A leucine forms the very end of the target chain, offering a greasy side chain next to the free carboxyl terminus. The target is an HTH LytTR-type domain-containing protein from Hymenobacter, possibly just one domain of it, and the binder is a helical minibinder of 85 residues. Nothing here is measured in a lab: all structures and outcomes are computed.

Target sequence: MRLAEVWLFEISGSYTQIYFDQHRPLIPRTLQHLEQRLDGRVFFRANRQQIINLNWVESIEPWFSNTLKIRLRGGPEVEVSRQQSGRFRELLSL

Starting binder: SELERELARLFATLRRRGRDDGEMLREARRIRRRIMRRAGRARDPDEANRVLLRFAYEVAMLYIDRPAILRAISAETAAALRAVQ

Co-folded model of the target and the binder:
Amino acid sequence: MRLAEVWLFEISGSYTQIYFDQHRPLIPRTLQHLEQRLDGRVFFRANRQQIINLNWVESIEPWFSNTLKIRLRGGPEVEVSRQQSGRFRELLSL
Amino acid sequence: SELERELARLFATLRRRGRDDGEMLREARRIRRRIMRRAGRARDPDEANRVLLRFAYEVAMLYIDRPAILRAISAETAAALRAVQ
């Protein structure tokens, strides 16, 4: 498994589900631990339940209550929480 | 990076000129094309993607009240993102 092919990490019970290709393996690591180890210029914590790969984003839309709706290639949608929207803007800052 | 500074200057221009829907769309398309030309020279494979994501973000904020423009630009931007990803 290459990290570039992973497009989403998502909480699933006491595990984290990895999304790459058609595979959905579970790992016993928290998103907090993953966030500390992943390249933060590529992998972004969108909300409490999800980390996304920014190289899989195809669109960004404004959403309710100062949040953002992000669509990934293939159709999955992820909301960037209010708390994370400021960090998202900073990550993309010039 | 030079690409990031150029993007900042281009969006400053767009903010000043965004009154006519047709002109706004033409300007946004011009900015995207310039980003794509410069992306062909980027050495960091993730830089072009980040610059296009910044473009997508800024367009979303500018055109929050203009959904037809946002949809048109977003479709074109999705194609550009796929090209650098």

The binder's first helix reaches that terminal leucine, target L94. Its third helix lies across a hydrophobic stretch that includes target L54, V57, I60, P62 and L92, and its fourth helix and tail run past target N55, E58 and R73. Each round alters the working design, the best binder so far. Residues belong to the binder unless marked as the target's.

Round 1 is L81Y, replacing a fourth-helix leucine that packs against target E58. Relative to the working design, it is predicted to weaken the association greatly. The tyrosine only grazes target N55 and V57, and Q85 loses its hydrogen bond to the target V57 backbone. The ring probably fits poorly here and disturbs the tail.

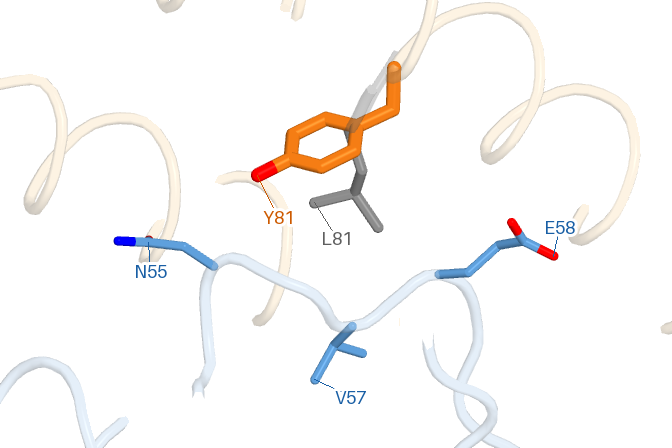
L81Y near target N55, V57 and E58, with the old side chain gray, the new one orange and target residues blue. In every panel, a dashed line is a polar contact in that particular model; only those that persist from model to model count as bonds in the text.

Round 2 is L7I+R54W. Both original residues touch target L94, while R54 also packs on target L92, hydrogen-bonds to its backbone and sits near the like-charged target R89. The variant is expected to bind about as well as the working design, which stays. I7 loses steady contact, and W54 keeps only the packing on target L92. Relief of charge repulsion may offset the losses.

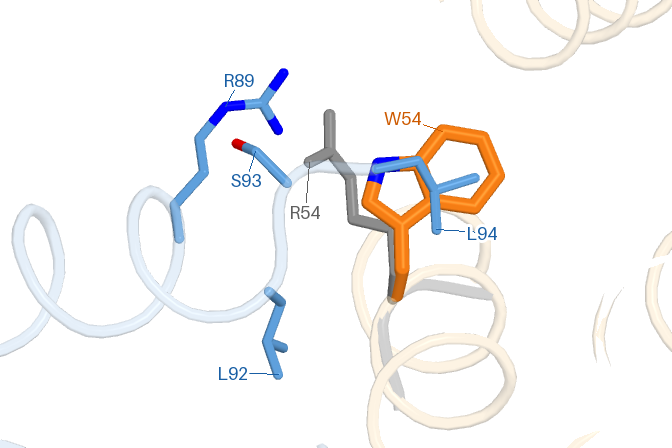
R54W beside target R89, L92, S93 and L94.

Round 3, N49F+Q85T, replaces two amides. N49 hydrogen-bonds to target N55 and the target L54 backbone, and Q85 to target R73 and the backbone of target N55 and V57. What this does to predicted binding is leave it about the same. F49 rests on target N55 and T85 on target R73, without those bonds. Hydrogen bonds often gain little over bonds to water, which may explain the tolerance.

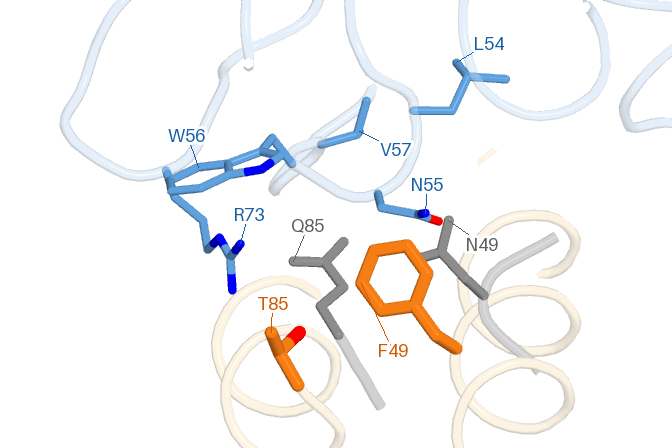
Q85T and N49F with target L54, N55, V57 and R73.

Round 4 is L53F+R54Q. L53 sits mid-interface against target L54, V57 and L92, and R54 grips the end of the target chain. The computed verdict is far worse, and the binder cannot be placed reliably. Since position 54 has already accepted tryptophan, crowding by F53 is the likelier cause, though neither substitution is tested alone.

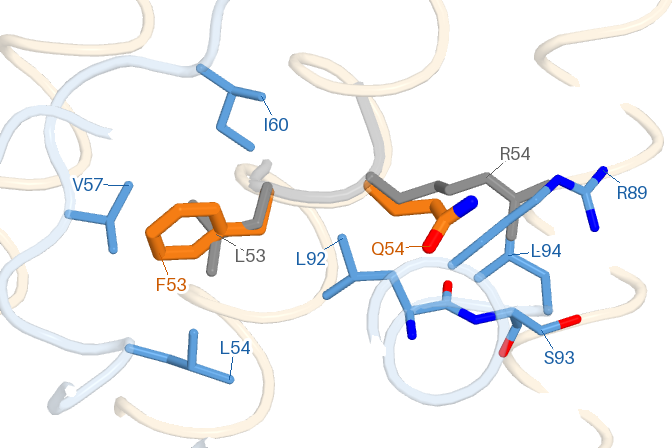
L53F+R54Q laid onto the earlier design's pose, near target L54, V57, L92 and L94.

Round 5 is E4W+V51L. In the first helix, E4 packs on target L94, whereas V51 in the third has no steady target contact. In the model, the pair appears to leave the binder better at binding, and it becomes the working design. W4 makes no lasting contact, L51 brushes target L94, and R54 gains a hydrogen bond to target S93. Removing an acid near the target's terminal carboxylate could help, as could the longer leucine, but the credit cannot be divided.

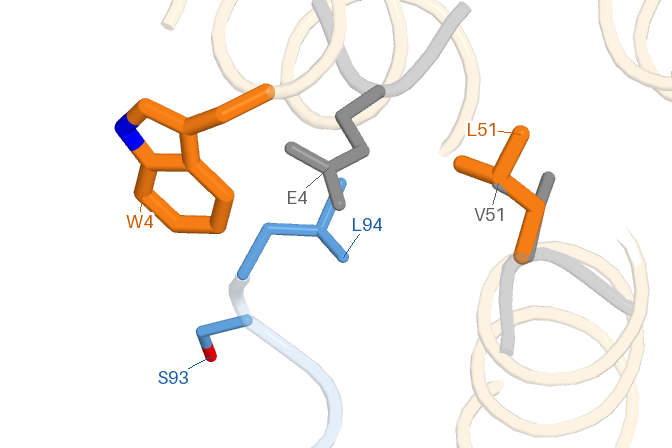
E4W and V51L near target S93 and L94.

Round 6 is A56M, at a third-helix alanine that now only grazes target I60. Against the working design, the predicted association is much weaker. The methionine reaches target E58 and I60, but R54 loses its hold on target L92 and S93. A longer side chain here may shift the whole helix, so added contact need not mean a better fit.

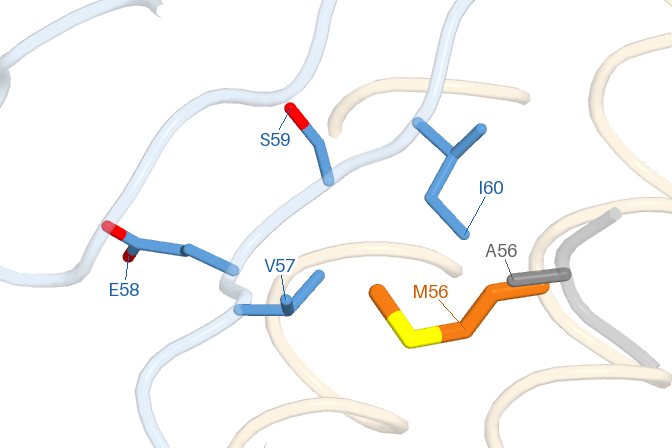
A56M against target V57, E58, S59 and I60.

Round 7 combines A56M+I64V, again replacing the alanine near target I60 and also shortening a loop residue that rests on target P62. This binder is expected to hold the target far more loosely. V64 still meets target P62, while M56 presses on target E58 and I60, and L81 loses target E58. The methionine alone could account for the drop.

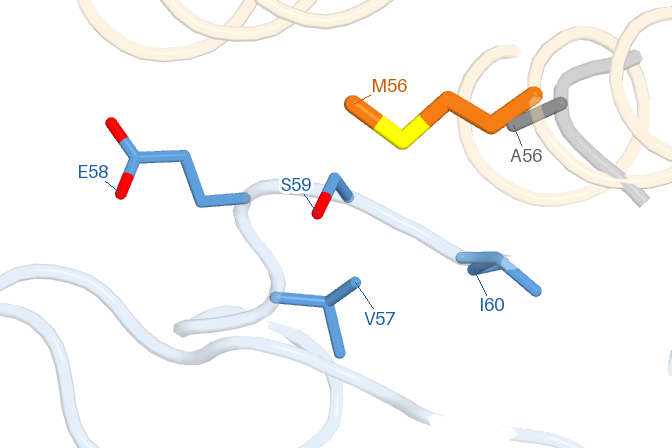
A56M beside target V57, E58, S59 and I60.

Round 8 is L3H+L51K, exchanging two leucines that only skim target L94. The effect on modelled binding is negligible, and the working design stays. Neither new residue contacts the target steadily. Both positions seem peripheral, which cautions against crediting L51 with the earlier gain.

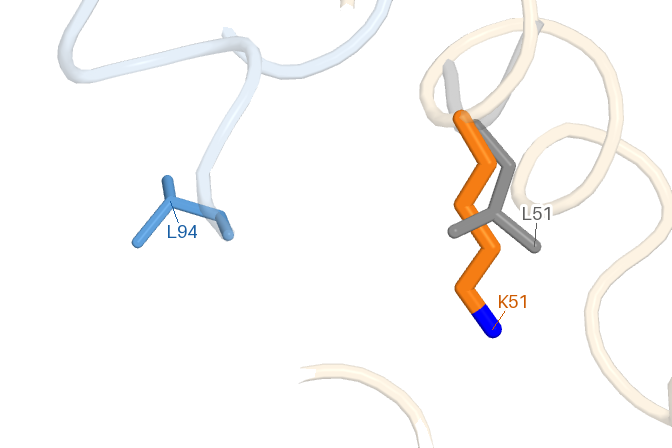
L51K near target L94.

Round 9 is Y63K+L81R. Y63 has no steady target contact, and L81 lies against target E58. The prediction comes out worse. K63 touches target P62, and R81 hydrogen-bonds to the backbone of target L54 and V57 instead of pairing with the nearby acid. D46 and N49 lose contacts around target N55, suggesting that the arginine intrudes on their arrangement.

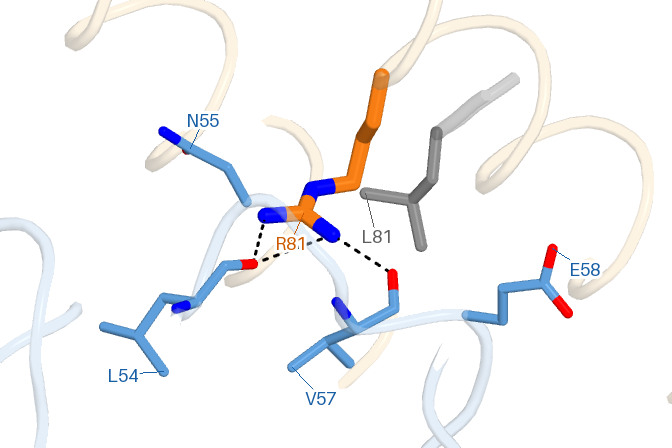
L81R with target L54, N55, V57 and E58.

Round 10, A56M+A60G, changes the alanines facing target I60 and P62, respectively. In the model, the binder appears much worse at binding. M56 pushes against target V57, E58 and I60, while G60 hardly reaches the target. Trimming the neighbor does not rescue the methionine, and glycine may also loosen the helix.

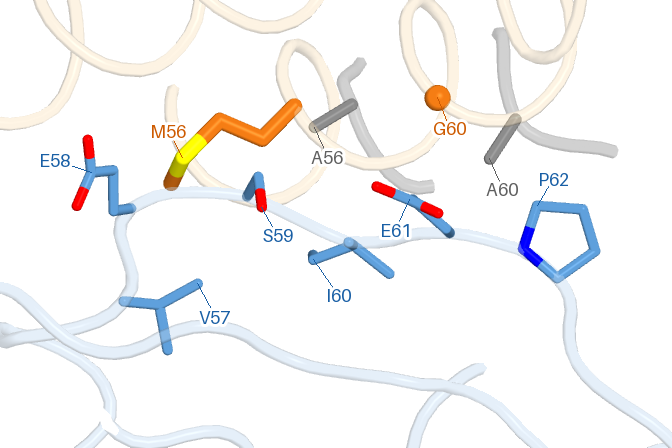
A56M and A60G along target V57, E58, I60 and P62.

Round 11 makes L81R alone, again giving up the leucine on target E58. Relative to the working design, the predicted association weakens. The arginine finds the same backbone partners, but D46 loses its bond to target N55 and Q85 its bond to target V57. Arginine is thus sufficient for a loss, plausibly because it trades snug packing for competition with existing hydrogen bonds.

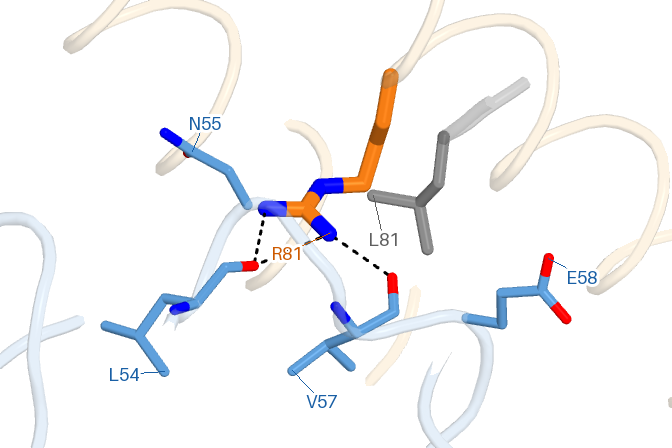
L81R near target L54, N55, V57 and E58.

Round 12 is R50P+L53I. R50 lies near the like-charged target R41, and L53 nestles among target L54, V57 and L92. The variant is expected to bind far more loosely. P50 just brushes target L92, and I53 no longer reaches target V57. Proline can distort a helix and isoleucine branches close to the backbone, so either could outweigh any relief of repulsion.

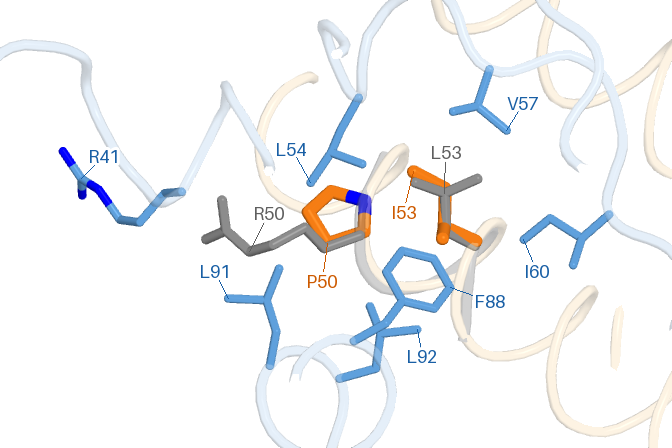
L53I and R50P with target R41, L54, V57 and L92.

Round 13 is L51G+Q85Y. L51 grazes target L94, while Q85 hydrogen-bonds to target N55, V57 and R73. The result is a large fall in predicted binding, with no trustworthy placement of the binder. Both positions have tolerated other residues, so a helix weakened by glycine or an oversized ring at the tail are only guesses.

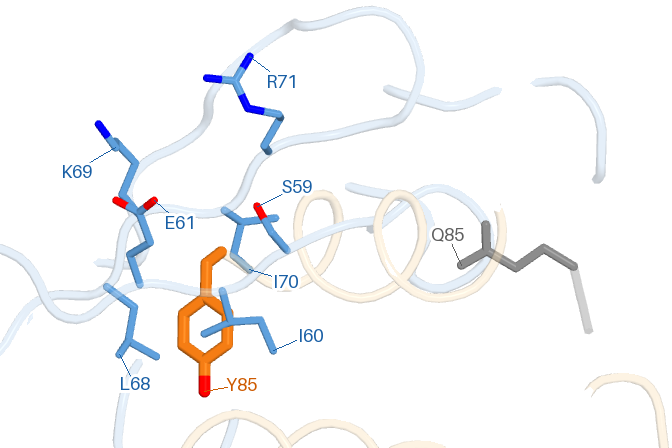
Q85Y laid onto the earlier design's pose, with target S59, I60, E61 and L68 among the residues drawn.

Round 14 is D46E+M61D. D46 hydrogen-bonds to target N55 and lies near the like-charged target D39, and M61 packs on target P62. The computed verdict is worse. E46 only skims target V42 and N55, and D61 has no steady contact. The longer acid probably misplaces a hydrogen bond, while aspartate offers little to a proline ring, and either may matter.

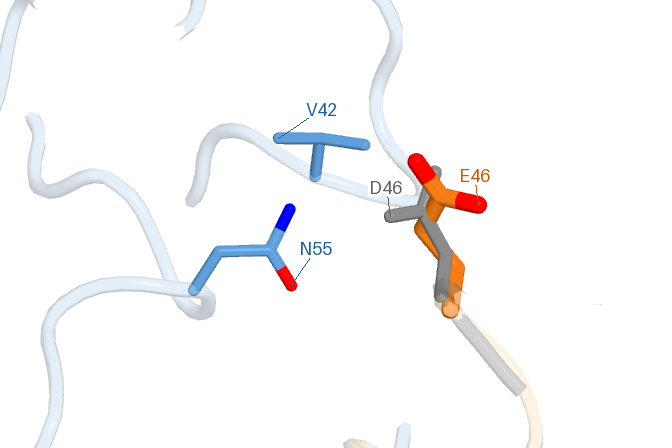
D46E beside target V42 and N55.

Round 15 is E58Q+L81I. The binder's own E58 has no steady target contact, whereas L81 packs on the target's E58. In the model, the pair leaves the binder far worse at binding. Q58 reaches target L94 and I81 retains its partner, though N49 loses packing on target N55 and R54 its bond to target S93. These contacts do not readily explain so large a drop.

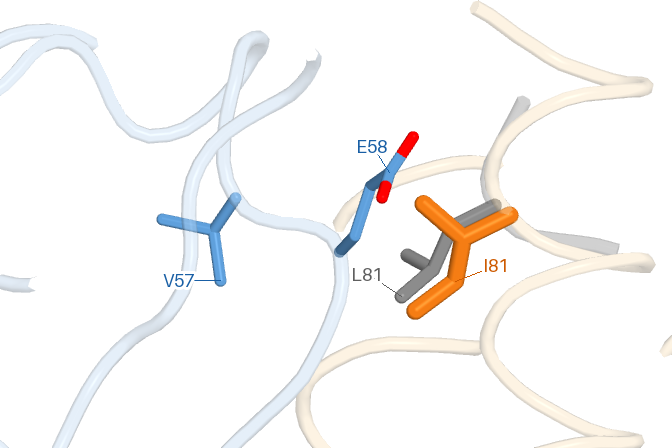
L81I next to target V57 and E58.

Round 16 is W4R, replacing a tryptophan with no lasting target contact. Relative to the working design, it is predicted to strengthen the association, and it is carried forward. R4 packs on target L94 and hydrogen-bonds to its backbone, while Y57 gains target L92 and A60 gains target I60. Arginine plausibly suits a chain end, laying its stem on the leucine and offering positive charge to the carboxylate.

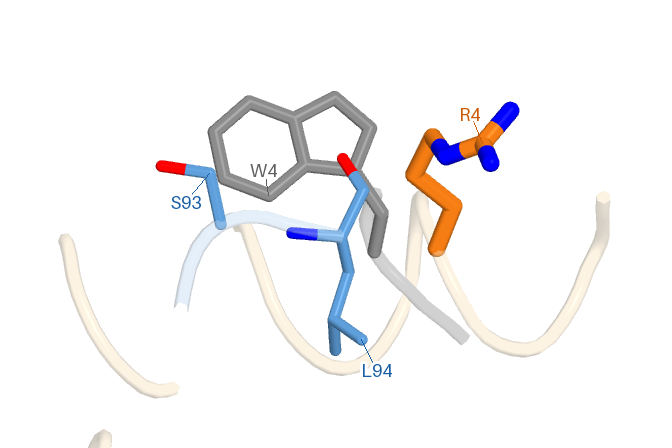
W4R near target S93 and L94.

Round 17 is L51H+A56S. In the new working design, L51 packs on target L94 and A56 on target I60. The variant is expected to bind more loosely. H51 loses steady contact, S56 only grazes target S59 and I60, and Y57 lets go of target F88 and L92. Both substitutions put polar groups at greasy contacts, a likely cost that cannot be assigned to either alone.

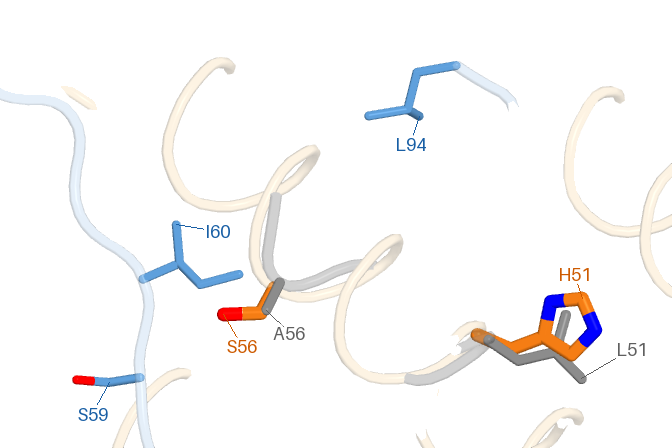
A56S and L51H with target S59, I60 and L94.

Round 18 is A56Y, again at the alanine on target I60. What it does to modelled binding is weaken it. The tyrosine lies on target S59 and I60, and the binder's E58 gains a salt bridge to target R89, but A60 loses target I60 and A78 loses target E58. Bulk here again seems to displace neighbors, although tyrosine costs less than methionine did, so size is not the whole story.

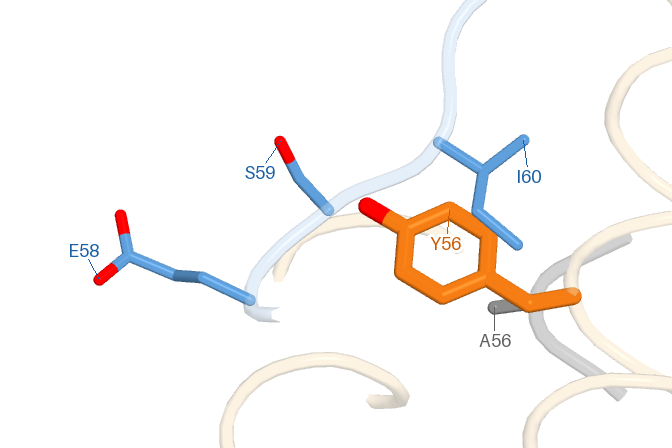
A56Y against target E58, S59 and I60.

The best design overall comes from round 16 and differs from the start by E4R+V51L. It is predicted to bind better than the starting binder, with a confidently modelled interface.

Final binder: SELRRELARLFATLRRRGRDDGEMLREARRIRRRIMRRAGRARDPDEANRLLLRFAYEVAMLYIDRPAILRAISAETAAALRAVQ

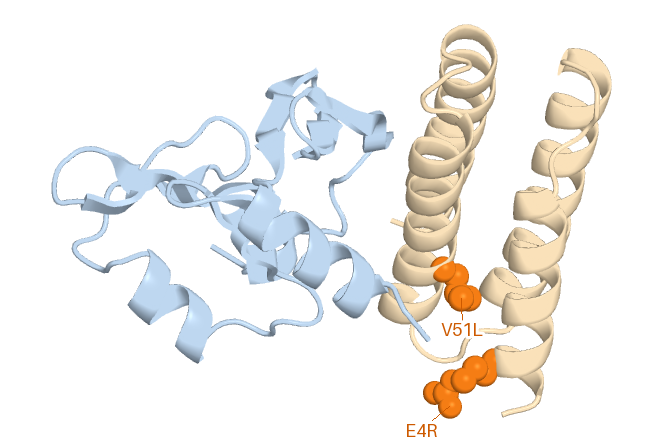
The whole final complex, with the target pale blue, the binder pale orange and the side chains that differ from the start as orange spheres.

The predictions favor a binder whose third helix lies closely along the target's hydrophobic stretch. That means leucine at 53 against target L54, V57 and L92, a small alanine at 56 against target I60, and nonpolar residues at 60, 61 and 64 around target P62. Y57 spans target L68, F88, R89 and L92, although it is never varied. At one end of the interface, arginine is favored at 4 for target L94, with leucine at 51 a less certain help. At the other, leucine at 81 against target E58 is preferred to every replacement tried.

The polar contacts of N49, R54 and Q85 look more negotiable, while D46 is most safely left bonded to target N55. The predictions argue against larger side chains at 56 and against tyrosine or arginine at 81. With less certainty, because these come paired with other substitutions, they also disfavor reshaping L53, placing an acid at 61, and putting proline or glycine into the third helix.